# Tuning an antibody Fv against a DUF305 domain-containing protein

The starting design is an antibody Fv that sits across a helical face of a DUF305 domain-containing protein from Alphaproteobacteria.

Target sequence: MKAIAILAASAAMFAAPALAQQSGAQQQGPASMQHGQMAKQDYMKGMQDMHQKMMSANDADPDRAWALKMIEHHRGGIAMSDAVLKHGDDVEAKQMAQKSAEMQRKEIAELQAWLDKHGGRTPKP

Starting design: VH: DVQLQESGPGLVKPSQSLSLTCSVTGYSDDNVELWNWIRQFPGNKLEWMGYIFLSGFKRYNPSLKNRVSITRDTSKNQFFLKLNSVTAEDTARYYCTREDIYIFYWGQGTLVTVSA VL: DIVMTQSQKFMSTSVGDRVSITCKASQNIGHFLAWYQQKPGQSPKLLIYSASNRATGVPDRFTGSGSGTDFTLTINNMKSEDLADYFCQQYFDFPYTFGAGTKLELK

Predicted complex (target, then binder):
Amino acid sequence: MKAIAILAASAAMFAAPALAQQSGAQQQGPASMQHGQMAKQDYMKGMQDMHQKMMSANDADPDRAWALKMIEHHRGGIAMSDAVLKHGDDVEAKQMAQKSAEMQRKEIAELQAWLDKHGGRTPKP
Amino acid sequence: DVQLQESGPGLVKPSQSLSLTCSVTGYSDDNVELWNWIRQFPGNKLEWMGYIFLSGFKRYNPSLKNRVSITRDTSKNQFFLKLNSVTAEDTARYYCTREDIYIFYWGQGTLVTVSA
Amino acid sequence: DIVMTQSQKFMSTSVGDRVSITCKASQNIGHFLAWYQQKPGQSPKLLIYSASNRATGVPDRFTGSGSGTDFTLTINNMKSEDLADYFCQQYFDFPYTFGAGTKLELK
């Protein structure tokens, strides 16, 4: 698994280039506006579910706690990938989302198999 | 708990399309599960045909050369297989499966014979 | 595609024997390997996942071993209800692929 580090380097950086596609980017049709709103709802639900499940995935063993929490983290990531696959329109973004979801399913499988050999999948707070 | 049942015509003529339905009871809204079609040829060889995800995104076995289409109808708890331009070599028992993170739960399978 | 090879199509055995069924992958698949049992007229049944983990309800006499490219399903103290076809399946990469199967028969 690779973590994405986000470097927030500037409060003063303003992107004037965003106006270069004013007619295309700013005037989406009704179907595009509806899909954008539906995607926001799906992202919110996935993030809220993930947050709740990660917080309740507790274990006295820190290795087990990490595995239990990472399973829920990946389920949330898959939910966000589903949202863009359902509502998005860019082929490249959708391809990245599909590959990400498949990779996260594989990592869940590894975490589950490890848990099955280390006390099972039930949290032991 | 979750049960799967395949249905569709048992006999299909060459060059036509094979169409099957998988009916699911006890359906789960789990976003990590895949819904697969897998077929078993005479002589027992198994071939994964493709999956569809709960969100509707899908992947197909390249060996099927774009002849395959998998779709779903969430309002009826069903997903579907369409295989175009069939030949006698497509004669097999067709299974739908629920896959819970690489753990497959199989339907009973339905035999489809492709014959003139 | 990753080719899964089960070199023995048939194996003759007796009740009480220790039976070993092999499966070789055409490339390193780590531990992403499952074993299935299939009896006549039935759907495949999962026995082993992640190369060595027994599925729920599978008797202890079934054990899986190996990683990378070479995998073995071992049945200790073979019983008459264990006469079936056995398939390996890789889930390292799509498309999922299966071995051709090994059929256990009585001597």
């Amino acid at each position: 698994m690779k973590a994405i580090a986000i470097l927030a380097a500037s409060a003063a950086m303003f992107a004037a280039p965003a106006l270069a596609q004013q007619s295309g980017a700013q005037q989406q049709g009704p179907a595009s506006m509806q899909h954008g709103q539906m995607a926001k709802q799906d992202y919110m639900k996935g993030m809220q579910d993930m947050h709740q499940k990660m917080m309740s995935a507790n274990d006295a063993d820190p290795d087990r706690a990490w595995a239990l929490k990472m399973i829920e983290h990946h389920r949330g990531g898959i939910a966000m990938s589903d949202a863009v696959l359902k509502h998005g329109d860019d082929v490249e973004a959708k391809q990245m989302a599909q590959k990400s979801a498949e990779m996260q399913r594989k990592e869940i499988a590894e975490l589950q198999a490890w848990l099955d050999k280390h006390g099972g999948r039930t949290p032991k707070p | 708990d979750v049960q799967l049942q395949e249905s569709g015509p048992g006999l299909v003529k060459p060059s036509q399309s094979l169409s099957l339905t998988c009916s699911v009871t006890g359906y789960s809204d789990d976003n990590v599960e895949l819904w697969n079609w897998i077929r078993q040829f005479p002589g027992n060889k198994l071939e994964w045909m493709g999956y569809i995800f709960l969100s509707g995104f899908k992947r197909y076995n390249p060996s099927l050369k774009n002849r395959v289409s998998i779709t779903r109808d969430t309002s009826k708890n069903q997903f579907f297989l369409k295989l175009n331009s069939v030949t006698a070599e497509d004669t097999a028992r067709y299974y739908c499966t629920r896959e819970d993170i690489y753990i497959f739960y199989w339907g009973q399978g339905t035999l489809v014979t492709v014959s003139a | 595609d990753i080719v899964m090879t089960q070199s023995q199509k048939f194996m003759s055995t007796s009740v009480g024997d220790r039976v070993s069924i092999t499966c070789k992958a055409s490339q390193n698949i780590g531990h992403f390997l499952a074993w299935y049992q299939q009896k006549p007229g039935q759907s495949p049944k999962l026995l082993i996942y992640s190369a060595s983990n027994r599925a729920t309800g599978v008797p202890d006499r079934f054990t899986g071993s190996g990683s990378g490219t070479d995998f073995t399903l071992t049945i200790n103290n073979m019983k008459s209800e264990d006469l079936a076809d056995y398939f390996c399946q890789q889930y390292f990469d799509f498309p999922y692929t299966f071995g051709a199967g090994t059929k256990l028969e009585l001597k």

Binder residues carry H: (heavy) or L: (light), and target residues have no prefix. Numbering runs sequentially along each chain and follows no antibody scheme.

CDR-H1 meets Arg75 and Arg105, CDR-H2 covers the patch around Asp82, Gln98 and Glu102, and CDR-H3 lies around Arg105 and Ala109. The light chain runs alongside, from Glu102 to Lys117. All structures and binding changes here are computed predictions, unconfirmed by experiment. Each step mutates the reference, meaning the best design so far.

## Step 1: H:V32D + H:L34I + H:I101L

H:Val32 rests on Arg75 and hydrogen-bonds to Arg105 through its backbone. H:Leu34 also touches Arg105, while H:Ile101 covers Arg105, Ile108 and Ala109.

The combination is predicted to be severely damaging and is dropped. No reliable bound pose emerges. Putting a charge into this packed patch may be costly, but the mutations cannot be separated.

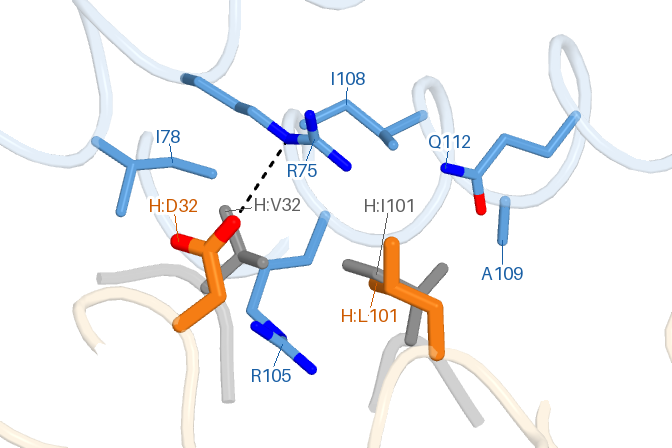
H:I101L and H:V32D near Arg75, Arg105 and Ile108, with old side chains gray, new ones orange and target residues blue. Here and below, any dashes link polar atoms that lie close in one sampled model; some don't hold up in repeat predictions, and the text doesn't count them.

## Step 2: L:Y49I + L:F94L

Framework residue L:Tyr49 hydrogen-bonds to Asp116, and L:Phe94 in CDR-L3 lies against Glu102.

This pair is predicted to be damaging, so the reference stays. L:Ile49 only grazes Arg121, L:Leu94 finds no lasting contact, and hydrogen bonds to Asp82 and Ala113 disappear elsewhere. Losing the aromatic cover over Glu102 plausibly contributes.

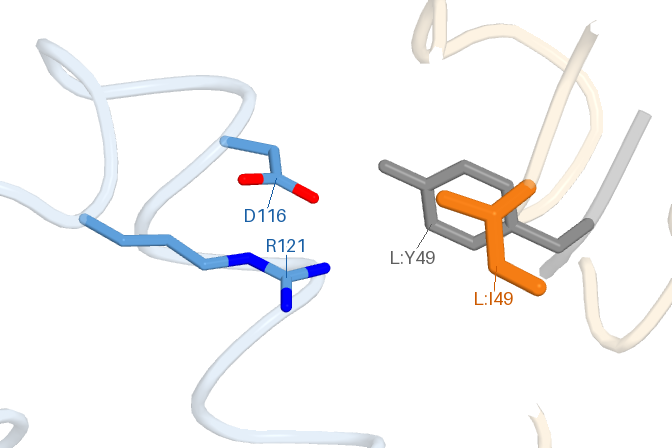
L:Y49I with Asp116 and Arg121.

## Step 3: H:I101S + H:Y102W

In CDR-H3, H:Ile101 contacts Arg105, Ile108 and Ala109, while H:Tyr102 leans on Lys106 and Ala109.

The swap is predicted to be tolerated, with no real gain, and is not kept. H:Ser101 touches Ala109 and hydrogen-bonds to Gln112, and H:Trp102 spans Ala109, Gln112 and Arg121. The new contacts seem to roughly repay the lost packing.

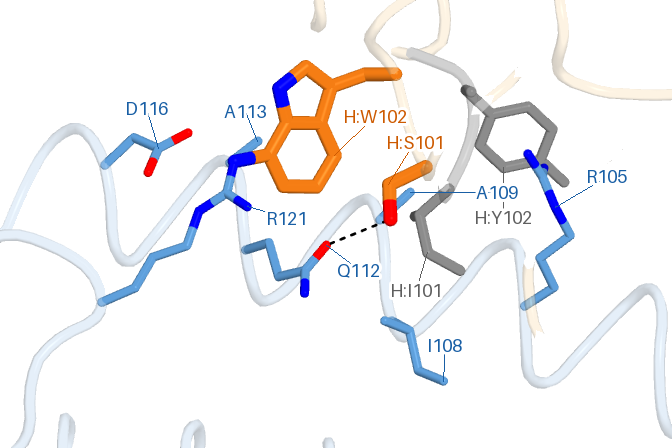
H:Y102W and H:I101S around Ala109, Gln112 and Arg121.

## Step 4: L:Y49G + L:S50D

L:Tyr49 supplies the hydrogen bond to Asp116, whereas L:Ser50 merely brushes Ala113.

Predicted binding is about level, making this tolerated but not adopted. L:Gly49 loses contact, L:Asp50 stays marginal, and packing increases around CDR-H2. The bond to Asp116 therefore looks dispensable, which points toward L:F94L in step 2 without proving it responsible.

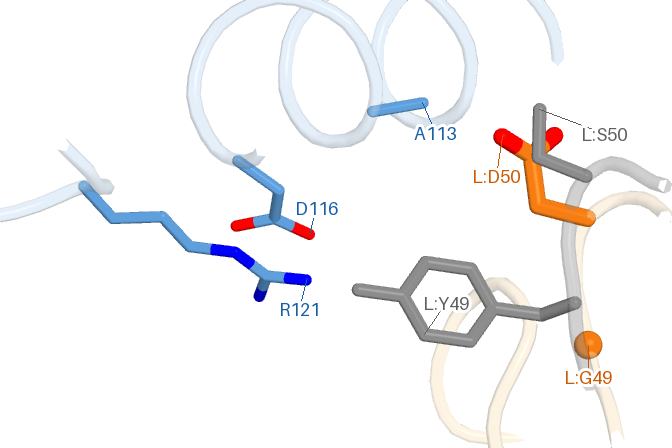
L:Y49G and L:S50D near Ala113, Asp116 and Arg121.

## Step 5: H:D30Y + H:I101E + L:F32E

H:Asp30 forms a salt bridge with Arg75, H:Ile101 sits on the Ile108 patch, and L:Phe32 lies across Lys106 and Glu110.

Together these are predicted to be highly damaging and are discarded. The complex cannot be placed with confidence. Possible causes include the missing salt bridge, a carboxylate on nonpolar surface and repulsion from Glu110.

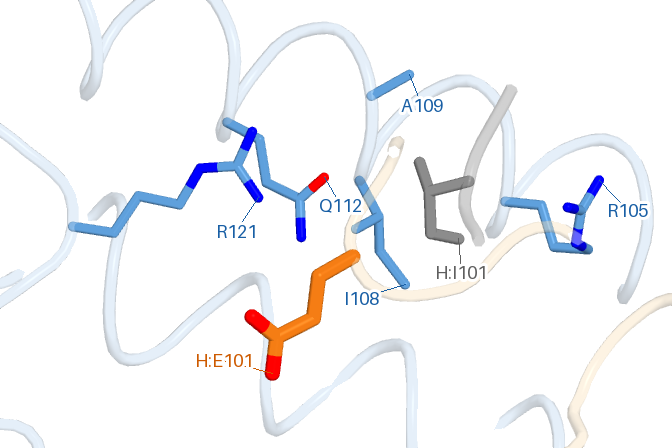
H:I101E laid onto the reference pose, near Arg105, Ile108 and Ala109.

## Step 6: H:F57T + H:Y102S

H:Phe57 contacts Leu85 and Gln98, and H:Tyr102 contacts Lys106 and Ala109.

Removing both rings is predicted to be tolerated, a neutral result that leaves the reference in place. H:Thr57 keeps the same partners, while H:Ser102 hardly reaches Ala109. Neither ring appears essential here.

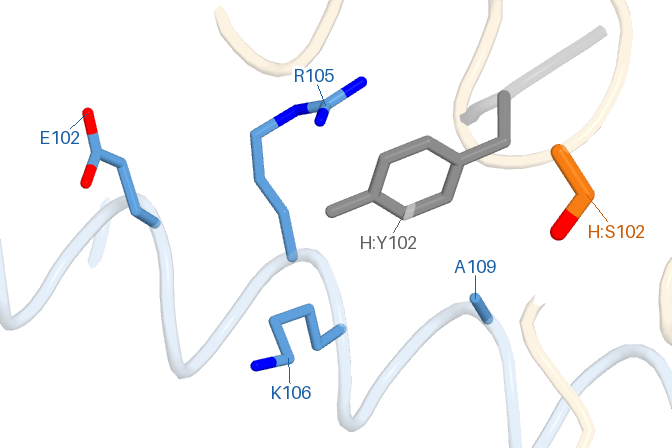
H:Y102S with Glu102, Arg105, Lys106 and Ala109.

## Step 7: H:S55D + H:F57Y + H:Y102D

H:Ser55 touches and hydrogen-bonds to Asp82. H:Phe57 rests on Leu85 and Gln98, and H:Tyr102 on Lys106 and Ala109.

This set is predicted to be strongly damaging and is rejected. There is no trustworthy pose to inspect. My main suspect is H:Asp55, which would replace a hydrogen-bond donor with a negative charge beside Asp82, though this step does not isolate it.

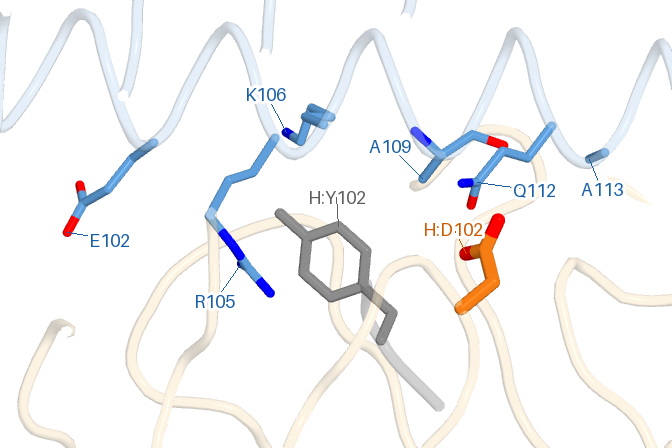
H:Y102D overlaid on the reference pose, near Arg105, Lys106 and Ala109.

## Step 8: H:F53T + H:K58R

In CDR-H2, H:Phe53 presses against Ile78, Asp82 and Arg105, while H:Lys58 scarcely meets Gln98.

The pair is predicted to be advantageous and becomes the reference. H:Thr53 only skims Arg105, and H:Arg58 has no stable partner. H:Asn31 trades its bond to Arg75 for packing on Ala79 and a backbone hydrogen bond to Arg105. The H:Ser55 hydrogen bond to Asp82 and the H:Glu99 salt bridge to Arg105 are lost.

These contacts do not readily explain the gain. Removing a bulky ring may let the neighbouring loops settle differently.

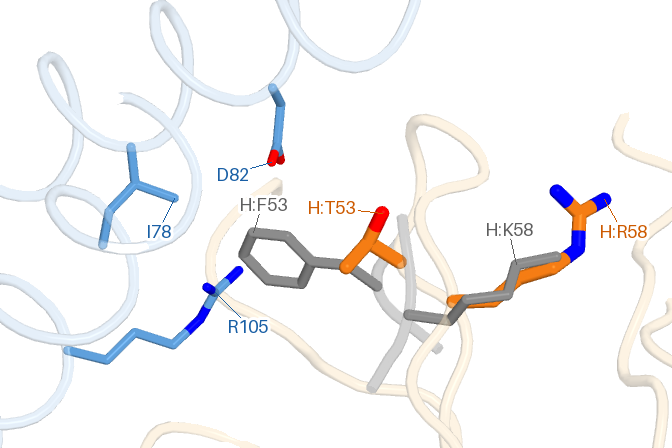
H:F53T and H:K58R with Ile78, Asp82 and Arg105.

## Step 9: H:Y102D + L:G30R

H:Tyr102 now lies against Arg105, Lys106 and Ala109. L:Gly30 in CDR-L1 makes no persistent contact.

These mutations are predicted to be advantageous, and both carry forward. H:Asp102 forms a salt bridge with Arg121, despite sitting near the like-charged Asp116, and L:Arg30 pairs with Glu110. H:Tyr51 also gains hydrogen bonds to Gln98 and Glu102.

Matching charges at the edge of the site probably helps, although neither mutation can take sole credit. H:Y102D also appeared in step 7, so it is evidently acceptable in other company.

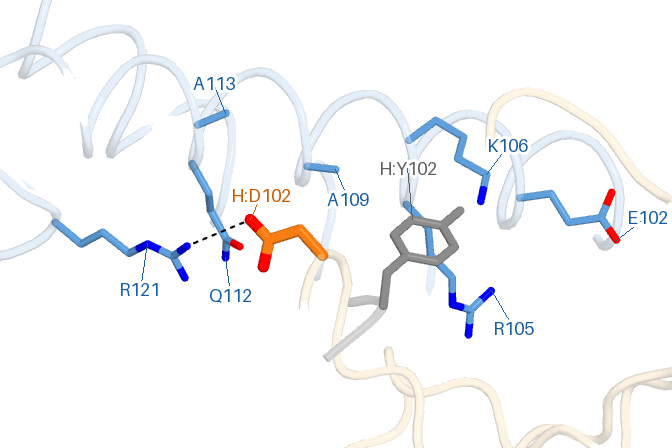
H:Y102D near Lys106, Ala109, Gln112 and Arg121.

## Step 10: H:E33R + L:Y91R + L:F92N

H:Glu33 lightly touches Arg105. In CDR-L3, the L:Tyr91 backbone hydrogen-bonds to Lys106, which L:Phe92 only brushes.

The result is predicted to be damaging, and the reference holds. The backbone bond passes to L:Asn92, both arginines make only glancing contact, and the pose shifts at the expense of CDR-H2 contacts. Extra positive charge near Arg105 and Lys106 is a likely problem.

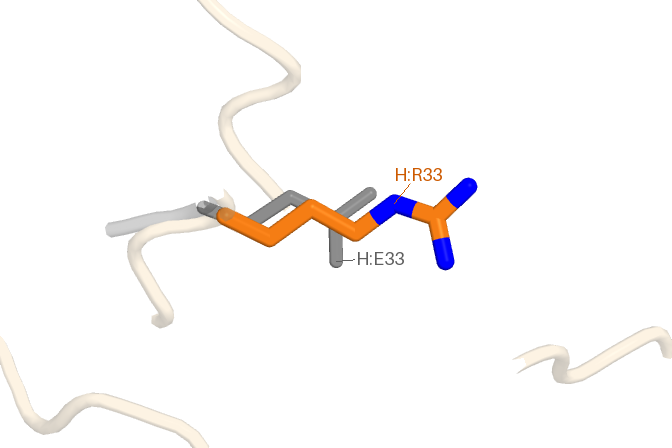
H:E33R, with no target residue close enough to be drawn.

## Step 11: H:N31Q + H:R59I + L:F92Y

H:Asn31 hydrogen-bonds to Asp82 and, through its backbone, to Arg105. H:Arg59 lies against Glu102 in a salt bridge, and L:Phe92 grazes Lys106.

This trio is predicted to be very damaging and is set aside. H:Gln31 keeps the backbone bond but exchanges Asp82 for Ala79, and L:Tyr92 engages Lys106 more closely. However, H:Ile59 barely reaches Glu102, H:Tyr51 loses its hold there, and the pose moves. Stripping Glu102 of these partners is the most plausible cost.

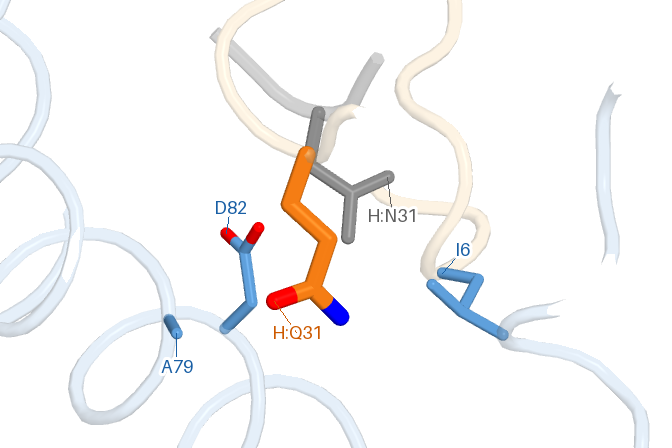
H:N31Q with Ile6, Ala79 and Asp82.

## Step 12: L:F32Y + L:S52N

L:Phe32 covers Lys106 and Glu110, while L:Ser52 hydrogen-bonds to Lys117 through its side chain and backbone.

Although conservative, the changes are predicted to be severely damaging and are not retained. L:Tyr32 keeps its packing and adds hydrogen bonds to Glu110 and the Lys106 backbone. Meanwhile, L:Asn52 nearly loses Lys117, and the salt bridge that H:Glu99 now makes with Lys106 breaks. The added bonds apparently cannot offset those losses, perhaps because a buried hydroxyl must also give up water.

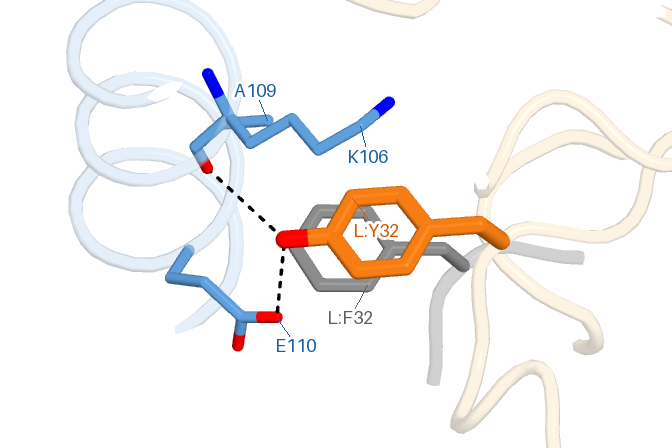
L:F32Y beside Lys106, Ala109 and Glu110.

## Step 13: H:V32S + H:S55A + L:F94G

H:Val32 nestles against Arg75 and Ile78, with its backbone bonded to Arg105. H:Ser55 again hydrogen-bonds to Asp82 in this reference, and L:Phe94 covers Glu102.

Trimming all three is predicted to be highly damaging, so nothing carries forward. H:Ser32 hydrogen-bonds to Arg75 but loses its packing, H:Ala55 touches Asp82 without a hydrogen bond, and L:Gly94 falls out of contact. The cost may be spread across these patches.

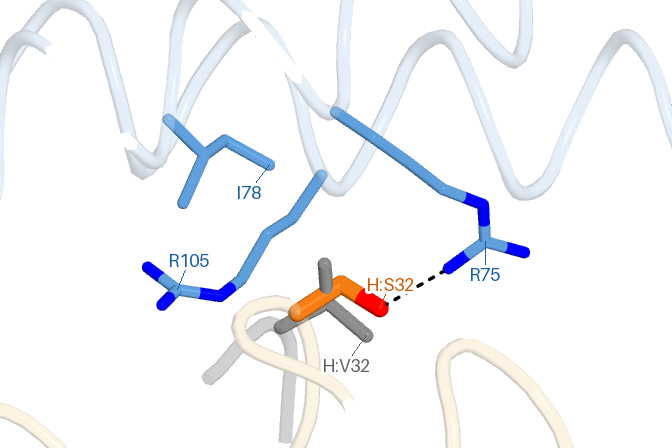
H:V32S with Arg75, Ile78 and Arg105.

## Step 14: H:L34D + L:F32S

H:Leu34 lies along Arg105, and L:Phe32 along Lys106 and Glu110.

The pair is predicted to be strongly damaging and is dropped. No dependable pose remains. Long charged side chains have nonpolar stems, and short polar replacements probably cover them poorly, even when the charge looks complementary.

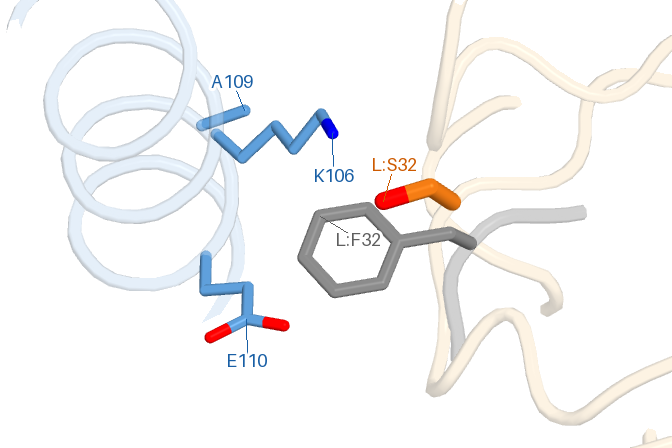
L:F32S near Lys106, Ala109 and Glu110.

## Step 15: H:V32Q + H:I101F + L:A55F

H:Val32 contacts Arg75, Ile78 and, through its backbone, Arg105. H:Ile101 covers Arg105, Ile108 and Ala109, while L:Ala55 has no regular target contact.

The combination is predicted to be advantageous and becomes the reference. H:Gln32 preserves the old contacts and adds a hydrogen bond to the Arg75 backbone. H:Phe101 keeps its patch and extends to Arg75. L:Phe55 stays off the target, and H:Asn31 loses its bonds to Asp82 and Arg105. Fuller packing between Arg75 and Arg105 may explain the gain, though an indirect effect of L:Phe55 remains possible.

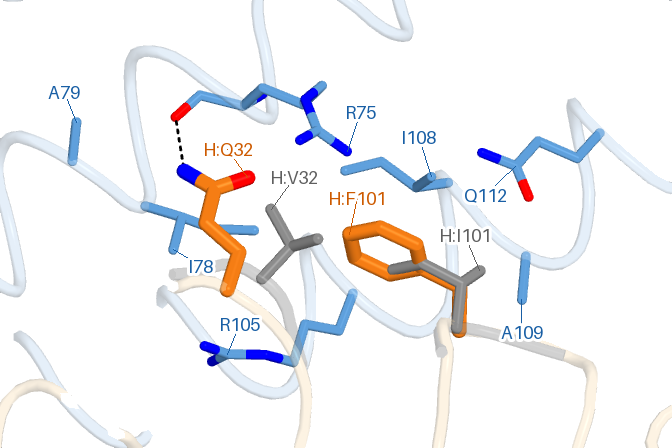
H:I101F and H:V32Q among Arg75, Ile78, Arg105, Ile108 and Ala109.

## The final design and what the target wants

The best design comes from step 15 and carries H:V32Q + H:F53T + H:K58R + H:I101F + H:Y102D + L:G30R + L:A55F. It is predicted to bind far better than the start, with a confidently modelled interface.

Final design: VH: DVQLQESGPGLVKPSQSLSLTCSVTGYSDDNQELWNWIRQFPGNKLEWMGYITLSGFRRYNPSLKNRVSITRDTSKNQFFLKLNSVTAEDTARYYCTREDFDIFYWGQGTLVTVSA VL: DIVMTQSQKFMSTSVGDRVSITCKASQNIRHFLAWYQQKPGQSPKLLIYSASNRFTGVPDRFTGSGSGTDFTLTINNMKSEDLADYFCQQYFDFPYTFGAGTKLELK

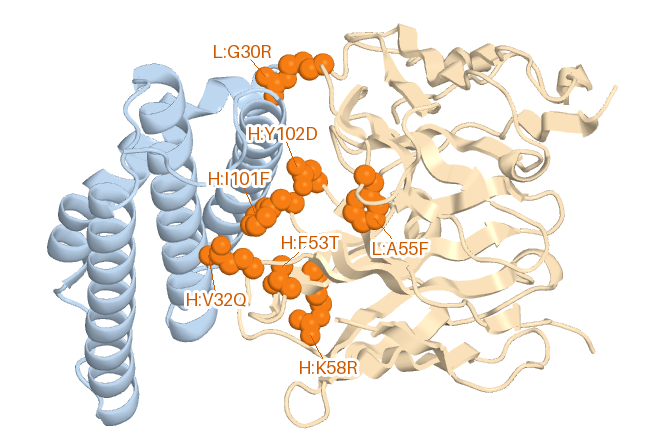
The whole final complex, with the target pale blue, the binder pale orange and side chains that differ from the start as orange spheres.

At the centre, the predictions favor side chains large enough to cover Ile78, Ile108, Ala109 and the stems of Arg75 and Arg105, as H:Gln32, H:Leu34 and H:Phe101 do together. They also favor keeping L:Phe32 over Lys106 and Glu110, and L:Phe94 over Glu102.

Around that packing, they favor matched charges: H:Asp30 with Arg75, H:Arg59 with Glu102, H:Glu99 with Lys106, H:Asp102 with Arg121, and L:Arg30 with Glu110. Small hydrogen-bonding residues, H:Ser55 and L:Ser52, suit Asp82 and Lys117. The original rings at H:53, H:57, H:102 and L:49 appear dispensable.

Because mutations always came in groups, single-position lessons remain inferences. With that caveat, the predictions argue against an acid facing Asp82, extra arginines beside Arg105 and Lys106, and short replacements at H:32, H:34, L:32 and L:94 that give up packing.